Engineer: The target is an ABM domain-containing protein from Aeromonadaceae.

Target sequence: MIKVIIERHIAEGLEKAYQEKIRALMLQITDRPGFLKGDAYRDVHHPNHFYVISNWENIECWERWQSSPGRQQLLGELAPFMESDEKCTVLALKVSYEAQPAKYARPTQTYSY

Starting nanobody: QVQLQESGGGLVQAGGSLRLSCAASGSTSSIRGMGWYRQAPGKQRELVAHSISNFPPIYADSVKGRFTISRDNAKNTVYLQMNSLKPEDTAVYYCNAITVSSSNRVSRYWGQGTQVTVSS

Predicted structure:
């Protein structure tokens, strides 16, 4: 499973228009082979910085979408809203850490920890 | 490259109207949008209005209902009709153009600005 992080800096004043545009385009991605999940985020401290974080079955599925005519058309539709080229980071899981059960809540199930 | 030339600024009394124009020249075939920003002394630049191809006109909340953006694509010109002007609209108004290359690279171009002064 691959996680892809796309960072976009949106021009001042175009943030709401960008959000409308990207919402419609994300619906087109849900049918792509190997697409698992996608979430959209906005940087809490930089309201014109946006992220799309997606999970894909493998890197080959991502690369097939990334190089597709469909993605190139999507990028052309988004470009007028952006200050610069998007930054794309492709990640594979290295290690995970989980939170411990809360100290002030009594543990009720140790196997579901 | 794209060069932008604003015109139509000046001094007007509150409640008056002005029409700004901005003509683009140079490599204009890749223009995907044109619009207006403004900056008052001591303030950050803010969007006023933008016209992006295949998208509804975009306005700042402070100017909705008073300002109208329009484009003449054959002339590569954007206009801003400013009605019911207020002293708070006093600023330097900058034309902005957005180009998108065949490889989807975005560039932004700015005019030199035109002063709009609204007296009370």
């Amino acid at each position: 499973m691959i996680k892809v992080i796309i960072e976009r800096h949106i021009a001042e004043g175009l943030e709401k228009a960008y959000q409308e545009k990207i919402r419609a385009l994300m619906l087109q991605i849900t049918d792509r082979p190997g697409f698992l999940k996608g979430d959209a985020y906005r940087d809490v401290h930089h309201p014109n910085h946006f992220y799309v974080i997606s999970n894909w079955e493998n890197i080959e599925c991502w690369e097939r979408w990334q190089s597709s005519p469909g993605r190139q058309q999507l990028l052309g539709e988004l470009a007028p809203f952006m200050e610069s080229d998007e930054k794309c980071t492709v990640l594979a899981l290295k290690v995970s850490y989980e939170a411990q059960p809360a100290k002030y809540a009594r543990p009720t199930q140790t196997y579901s920890y | 490259q794209v060069q932008l030339q604003e015109s139509g600024g000046g001094l007007v009394q509150a409640g008056g109207s002005l029409r700004l124009s901005c003509a683009a020249s140079g490599s204009t075939s890749s223009i995907r949008g044109m619009g207006w920003y403004r900056q008052a002394p001591g303030k950050q630049r803010e969007l006023v209005a933008h016209s992006i191809s295949n998208f509804p006109p975009i306005y700042a909340d402070s100017v909705k209902g008073r300002f109208t953006i329009s484009r003449d694509n054959a002339k590569n010109t954007v206009y801003l009709q400013m009605n019911s002007l207020k002293p708070e609209d006093t600023a330097v108004y900058y034309c902005n153009a957005i180009t998108v290359s065949s490889s989807n690279r975005v560039s932004r171009y700015w005019g030199q600005g035109t002063q709009v002064t609204v007296s009370s």

All structures and binding outcomes here are computed predictions, and none has been measured.

What does F55→Y + I58→R, in the nanobody's CDR2, do?

Analyst: Predicted binding is greatly reduced. In the starting design, F55 rests against target A17 and F81, and I58 against target L14 and A17. The edited nanobody cannot be placed reliably. A charged arginine may suit this nonpolar patch poorly, but the edits' effects cannot be separated. The starting design remains the incumbent.

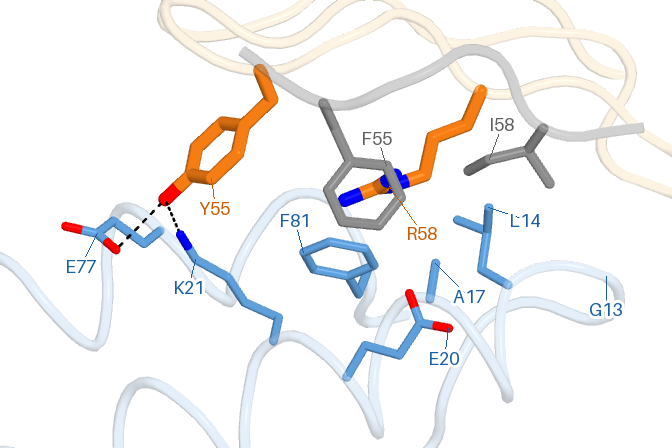
F55→Y + I58→R near target L14, A17 and F81, with old side chains gray, new ones orange and target residues blue. Each close-up shows one of several predicted models, with close polar atoms joined by dashes; the text goes by what most predictions agree on, which may be fewer bonds.

Engineer: What about R108→D in CDR3?

Analyst: That design is expected to be a much weaker binder. R108 hydrogen-bonds to the target backbone at P80 and M82, while the variant has no dependable pose. Aspartate is short and negative, probably a poor match for backbone carbonyls and the target's nearby E83.

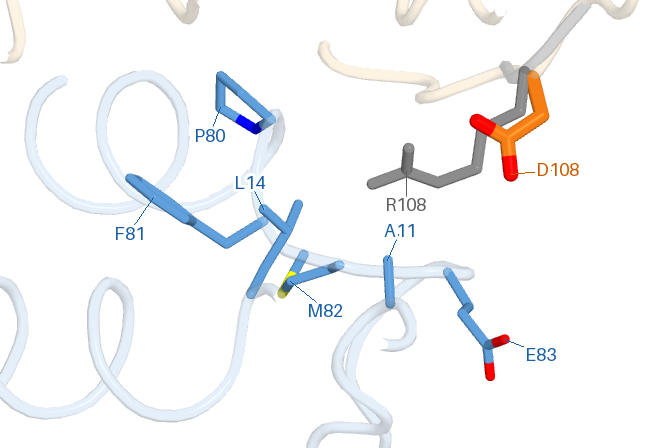
R108→D laid onto the earlier design's pose, near target P80, M82 and E83.

Engineer: And V106→T in the same loop?

Analyst: The edit is predicted to be harmless, without a clear gain. Valine's packing against target S84 gives way to a hydrogen bond to the backbone of target A79. Threonine has nearly the same shape, and the exchange seems even. The incumbent keeps valine.

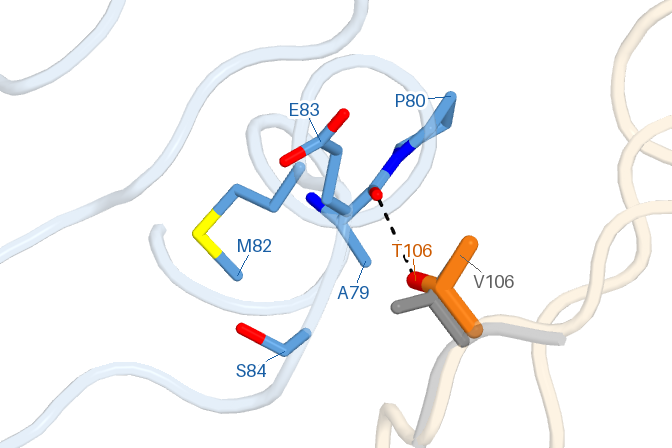
V106→T beside target A79 and S84.

Engineer: How does V106→D fare?

Analyst: It is expected to reduce affinity. Aspartate touches target A79 instead of S84, and the nanobody shifts. Its H50 and I52 lose target L14, and its V100 lets go of target A79. A negative charge near the target's E83 and D85 may drive that displacement.

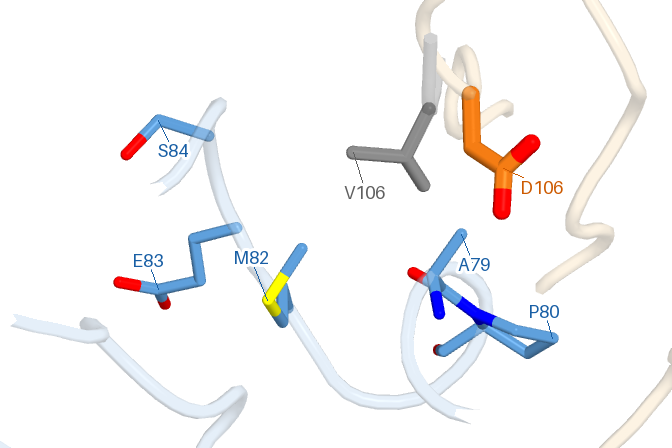
V106→D near target A79, E83 and S84.

Engineer: What happens with I98→F in CDR3?

Analyst: It is predicted to be very harmful. I98 lies against target P80, and with phenylalanine no convincing arrangement emerges. The aromatic ring may be too bulky for the space beside this rigid proline.

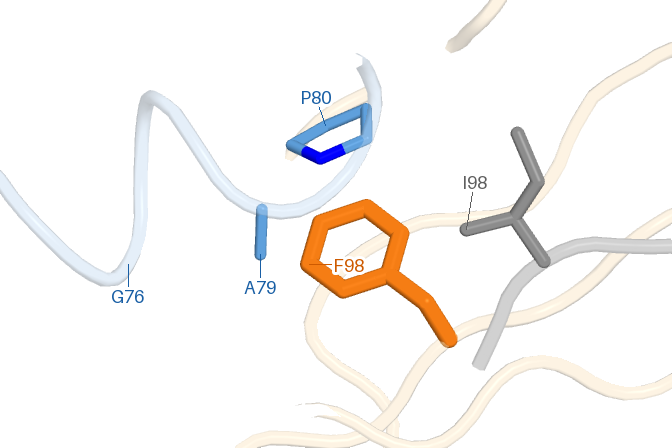
I98→F with target G76, A79 and P80.

Engineer: And R105→H, also in CDR3?

Analyst: Predicted binding is improved, and this design becomes the incumbent. Arginine forms a salt bridge with target D85, whereas histidine hydrogen-bonds to it and packs against it. The backbone of nanobody V106 also gains a hydrogen bond to that aspartate. A compact ring may let the loop settle more closely than a long, flexible arginine does.

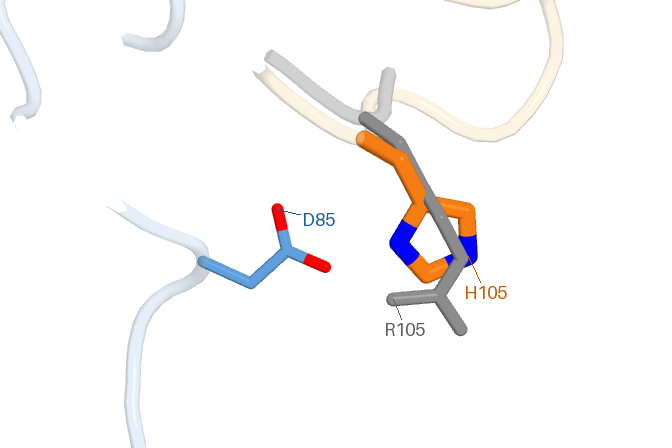
R105→H beside target D85.

Engineer: With H105 in place, what does R108→Q do?

Analyst: Predicted binding is essentially unchanged. Glutamine gives up the hydrogen bonds to the target backbone at P80 and M82 and leans on target E83. Those bonds therefore seem replaceable, suggesting that aspartate's trouble here is its charge or short reach. The incumbent retains R108.

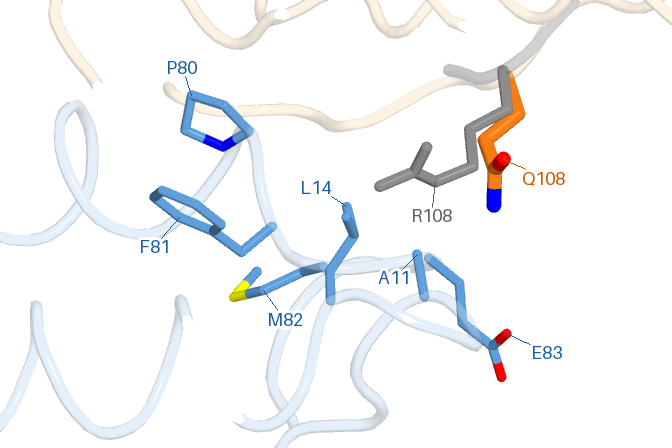
R108→Q near target P80, M82 and E83.

Engineer: How about I58→L + R108→A?

Analyst: The pair is expected to reduce affinity sharply. In the incumbent, I58 covers target L14 and A17, and R108 bonds to the target backbone. The variant finds no trustworthy pose. Leucine branches differently and alanine has little reach, so either or both could be responsible.

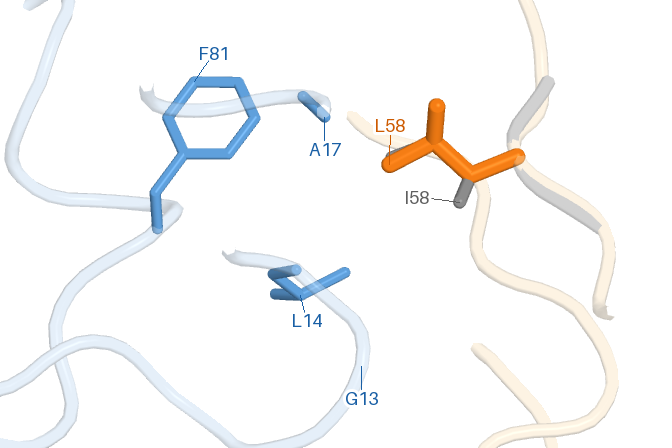
I58→L laid onto the earlier design's pose, near target L14 and A17.

Engineer: What does V106→K give?

Analyst: This is expected to be a weaker binder. Lysine keeps the contact with target S84, adds target A79 and M82, and forms a salt bridge with target D85 in place of the backbone hydrogen bond. However, nanobody H105 loses its hold on that aspartate. The neighbors seem to compete for one partner, and the added contacts do not compensate.

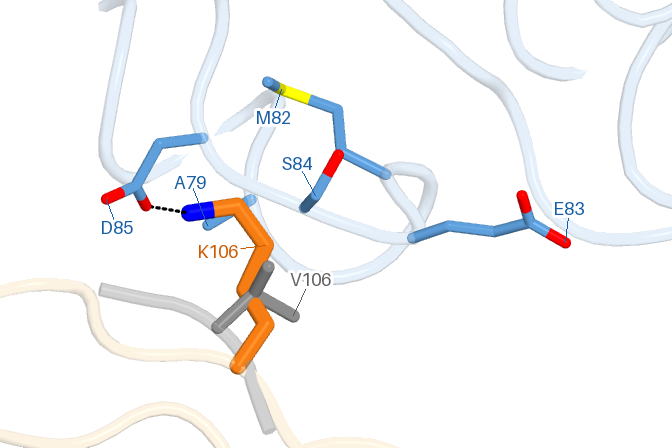
V106→K among target A79, M82, S84 and D85.

Engineer: And I58→M alone?

Analyst: Predicted binding is much reduced. Methionine still touches target L14 but loses A17, although nanobody R32 in CDR1 gains a hydrogen bond to the backbone of target G76. Being nonpolar is apparently not enough here, and isoleucine's branched shape may matter.

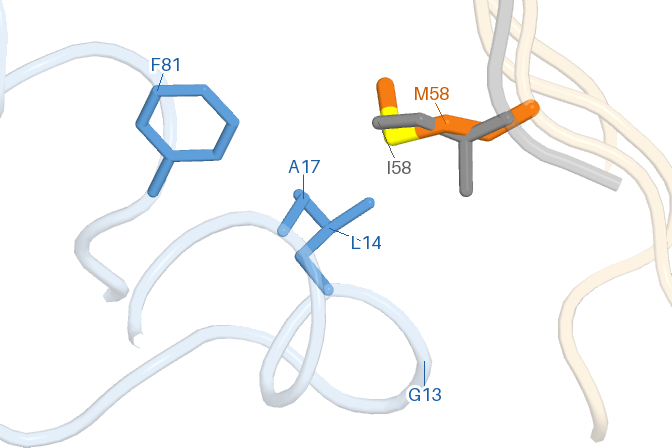
I58→M beside target L14 and A17.

Engineer: What about V100→I in CDR3?

Analyst: The edit is predicted to be very harmful. Both side chains sit against target A79 and P80, but nanobody R32 loses target P80 and nanobody V106 loses target S84. The extra carbon may act as a wedge in a closely fitted spot.

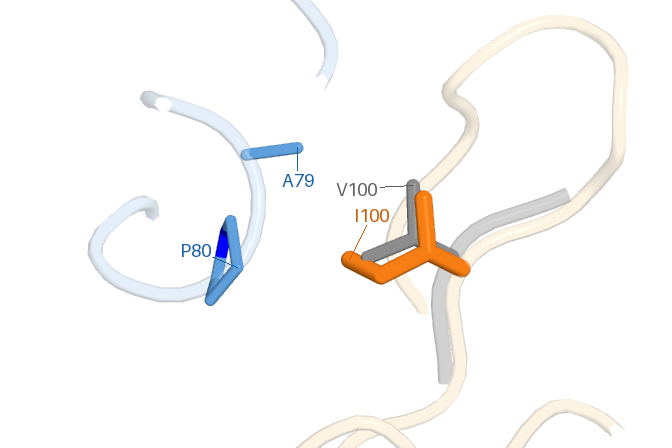
V100→I against target A79 and P80.

Engineer: How does N104→E, further along that loop, compare?

Analyst: It is expected to reduce affinity. Glutamate stays against target L75 but loses asparagine's hydrogen bond to the backbone of target Q72, plausibly because its side chain cannot donate one. Nanobody R108 gains packing and a salt bridge with target E83, which do not make up the difference.

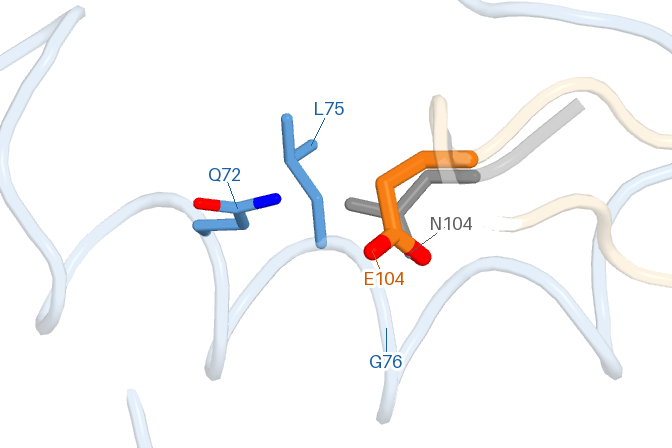
N104→E with target Q72, L75 and G76.

Engineer: What does I58→T do?

Analyst: The design is expected to be a far weaker binder. Like methionine, threonine keeps target L14 and loses A17. It branches as isoleucine does but is smaller and polar, so this patch seems to need size, shape and nonpolar character together.

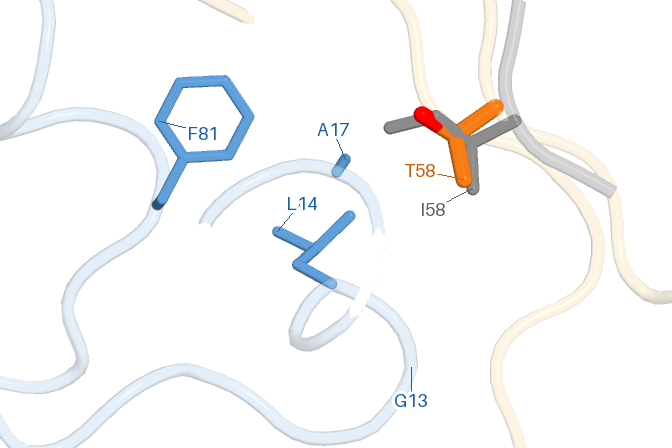
I58→T near target L14 and A17.

Engineer: And I52→R, also in CDR2?

Analyst: Predicted binding is severely reduced. I52 nestles against target P80 and F81, and the arginine variant has no reliable placement. Burying a long, charged side chain against those nonpolar rings is probably costly.

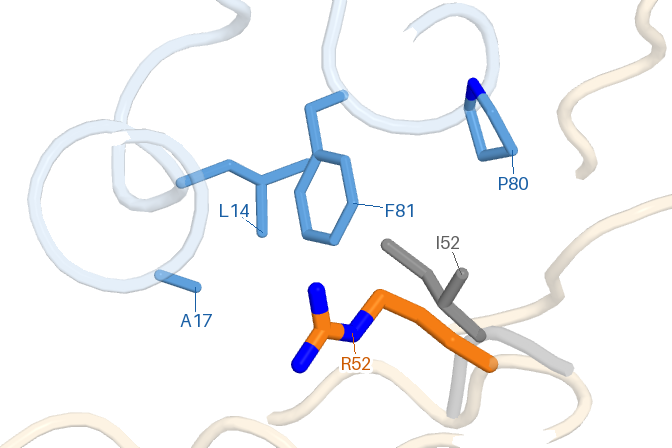
I52→R laid onto the earlier design's pose, near target P80 and F81.

Engineer: What does V106→D do now that the incumbent carries H105?

Analyst: Here it is predicted to be very harmful. Valine packs against target S84 and bonds through its backbone to target D85, while aspartate leaves the pose uncertain. Repulsion from this acidic target loop would fit the losses in both backgrounds.

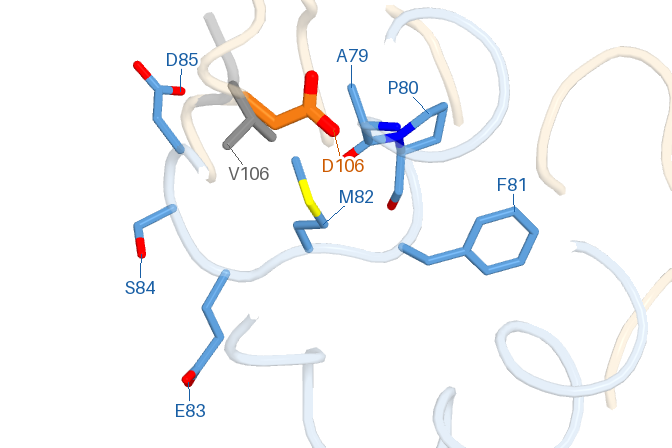
V106→D laid onto the earlier design's pose, near target E83, S84 and D85.

Engineer: And V106→P?

Analyst: It is expected to enhance affinity, and it joins H105 in the incumbent. Proline cannot donate the backbone hydrogen bond to target D85, but it lies against target M82 as well as S84. Nanobody R32 gains a hydrogen bond to the backbone of target G76, and nanobody N104 now touches that glycine too. Proline may hold CDR3 in a shape that fits the target.

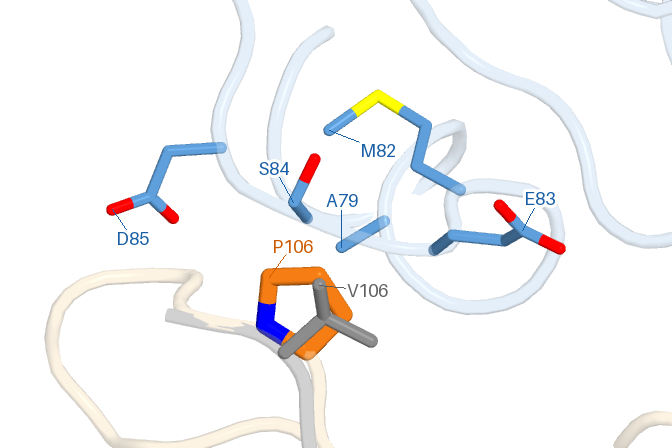
V106→P beside target M82, S84 and D85.

Engineer: What comes of S30→G + I98→V?

Analyst: Predicted binding is improved, and both edits pass into the incumbent. Position 30 in CDR1 makes no lasting target contact either way. Valine keeps isoleucine's contact with target P80, while nanobody I52 loses a contact with target L14. These contacts do not explain the gain. Less crowding at 98 or a freer CDR1 might, but neither edit is isolated.

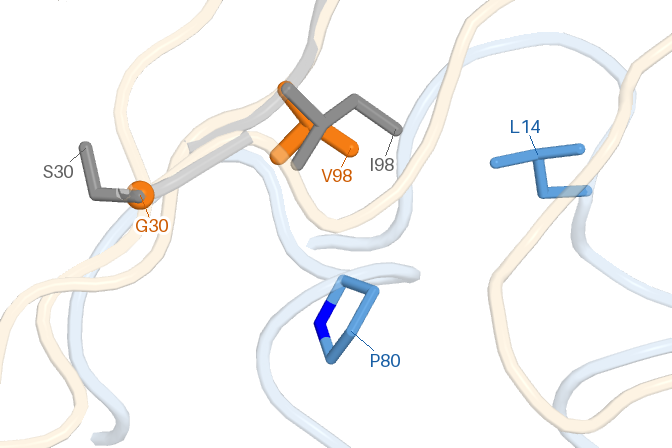
S30→G + I98→V, with target L14 and P80.

Engineer: How about I52→D + N104→Y?

Analyst: That is expected to be a much weaker binder. Aspartate keeps target P80 but loses F81, and nanobody F55 loses target A17. Tyrosine lies along target Q72, L75 and G76 without asparagine's hydrogen bond. Charge in the nonpolar patch is a plausible cause, though tyrosine may contribute.

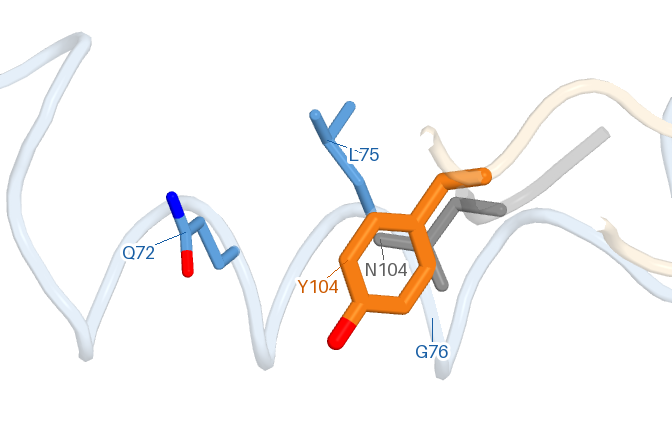
N104→Y along target Q72, L75 and G76.

Engineer: What does F55→N do?

Analyst: Predicted binding is about the same. In the incumbent, phenylalanine touches target A17, K21 and F81. Asparagine keeps target F81 and hydrogen-bonds to target K21, while nanobody N104 loses target G76. The polar bond may offset the lost packing. The incumbent keeps F55.

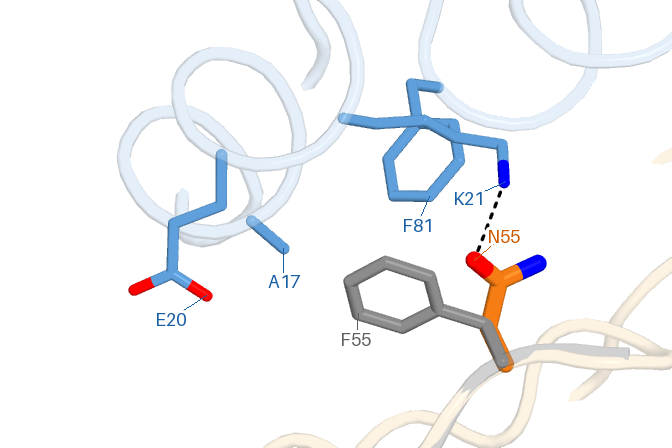
F55→N near target A17, K21 and F81.

Engineer: Which design comes out best overall?

Analyst: The one carrying S30→G + I98→V + R105→H + V106→P. It is expected to be a much stronger binder than the start, and its interface is modelled with confidence.

Final nanobody: QVQLQESGGGLVQAGGSLRLSCAASGSTSGIRGMGWYRQAPGKQRELVAHSISNFPPIYADSVKGRFTISRDNAKNTVYLQMNSLKPEDTAVYYCNAVTVSSSNHPSRYWGQGTQVTVSS

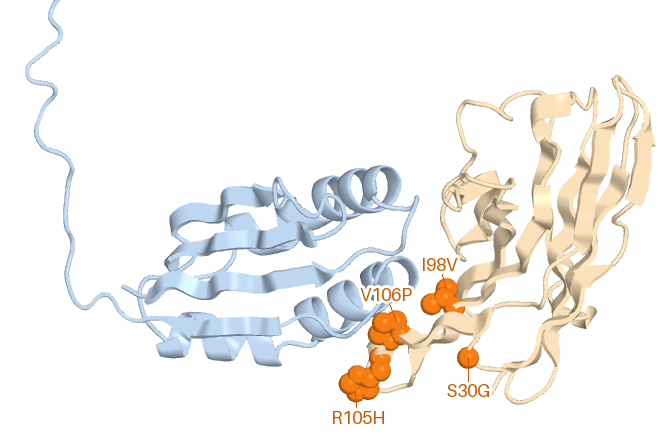
The final complex, with the target pale blue, the nanobody pale orange and side chains that differ from the start as orange spheres.

Engineer: What does this target want from a binder?

Analyst: The predictions favor closely fitted nonpolar side chains over the target's A17, A79, P80 and F81: isoleucine at nanobody positions 52 and 58, valine at 100, and a modest aliphatic residue at 98. Nanobody Y37, R45, L47 and H50 meet the target's E12 to L14 loop, though no edit tests them.

In CDR3, they favor asparagine at 104 for the target backbone at Q72, histidine at 105 for target D85, and proline at 106 against target M82 and S84. There is more latitude at nanobody position 55, which accepts phenylalanine or asparagine, and at 108, which accepts arginine or glutamine.

They disfavor extra bulk at 98 or 100, charge at 52 or 106, acidic residues at 104 or 108, and replacing I58, even with another nonpolar side chain.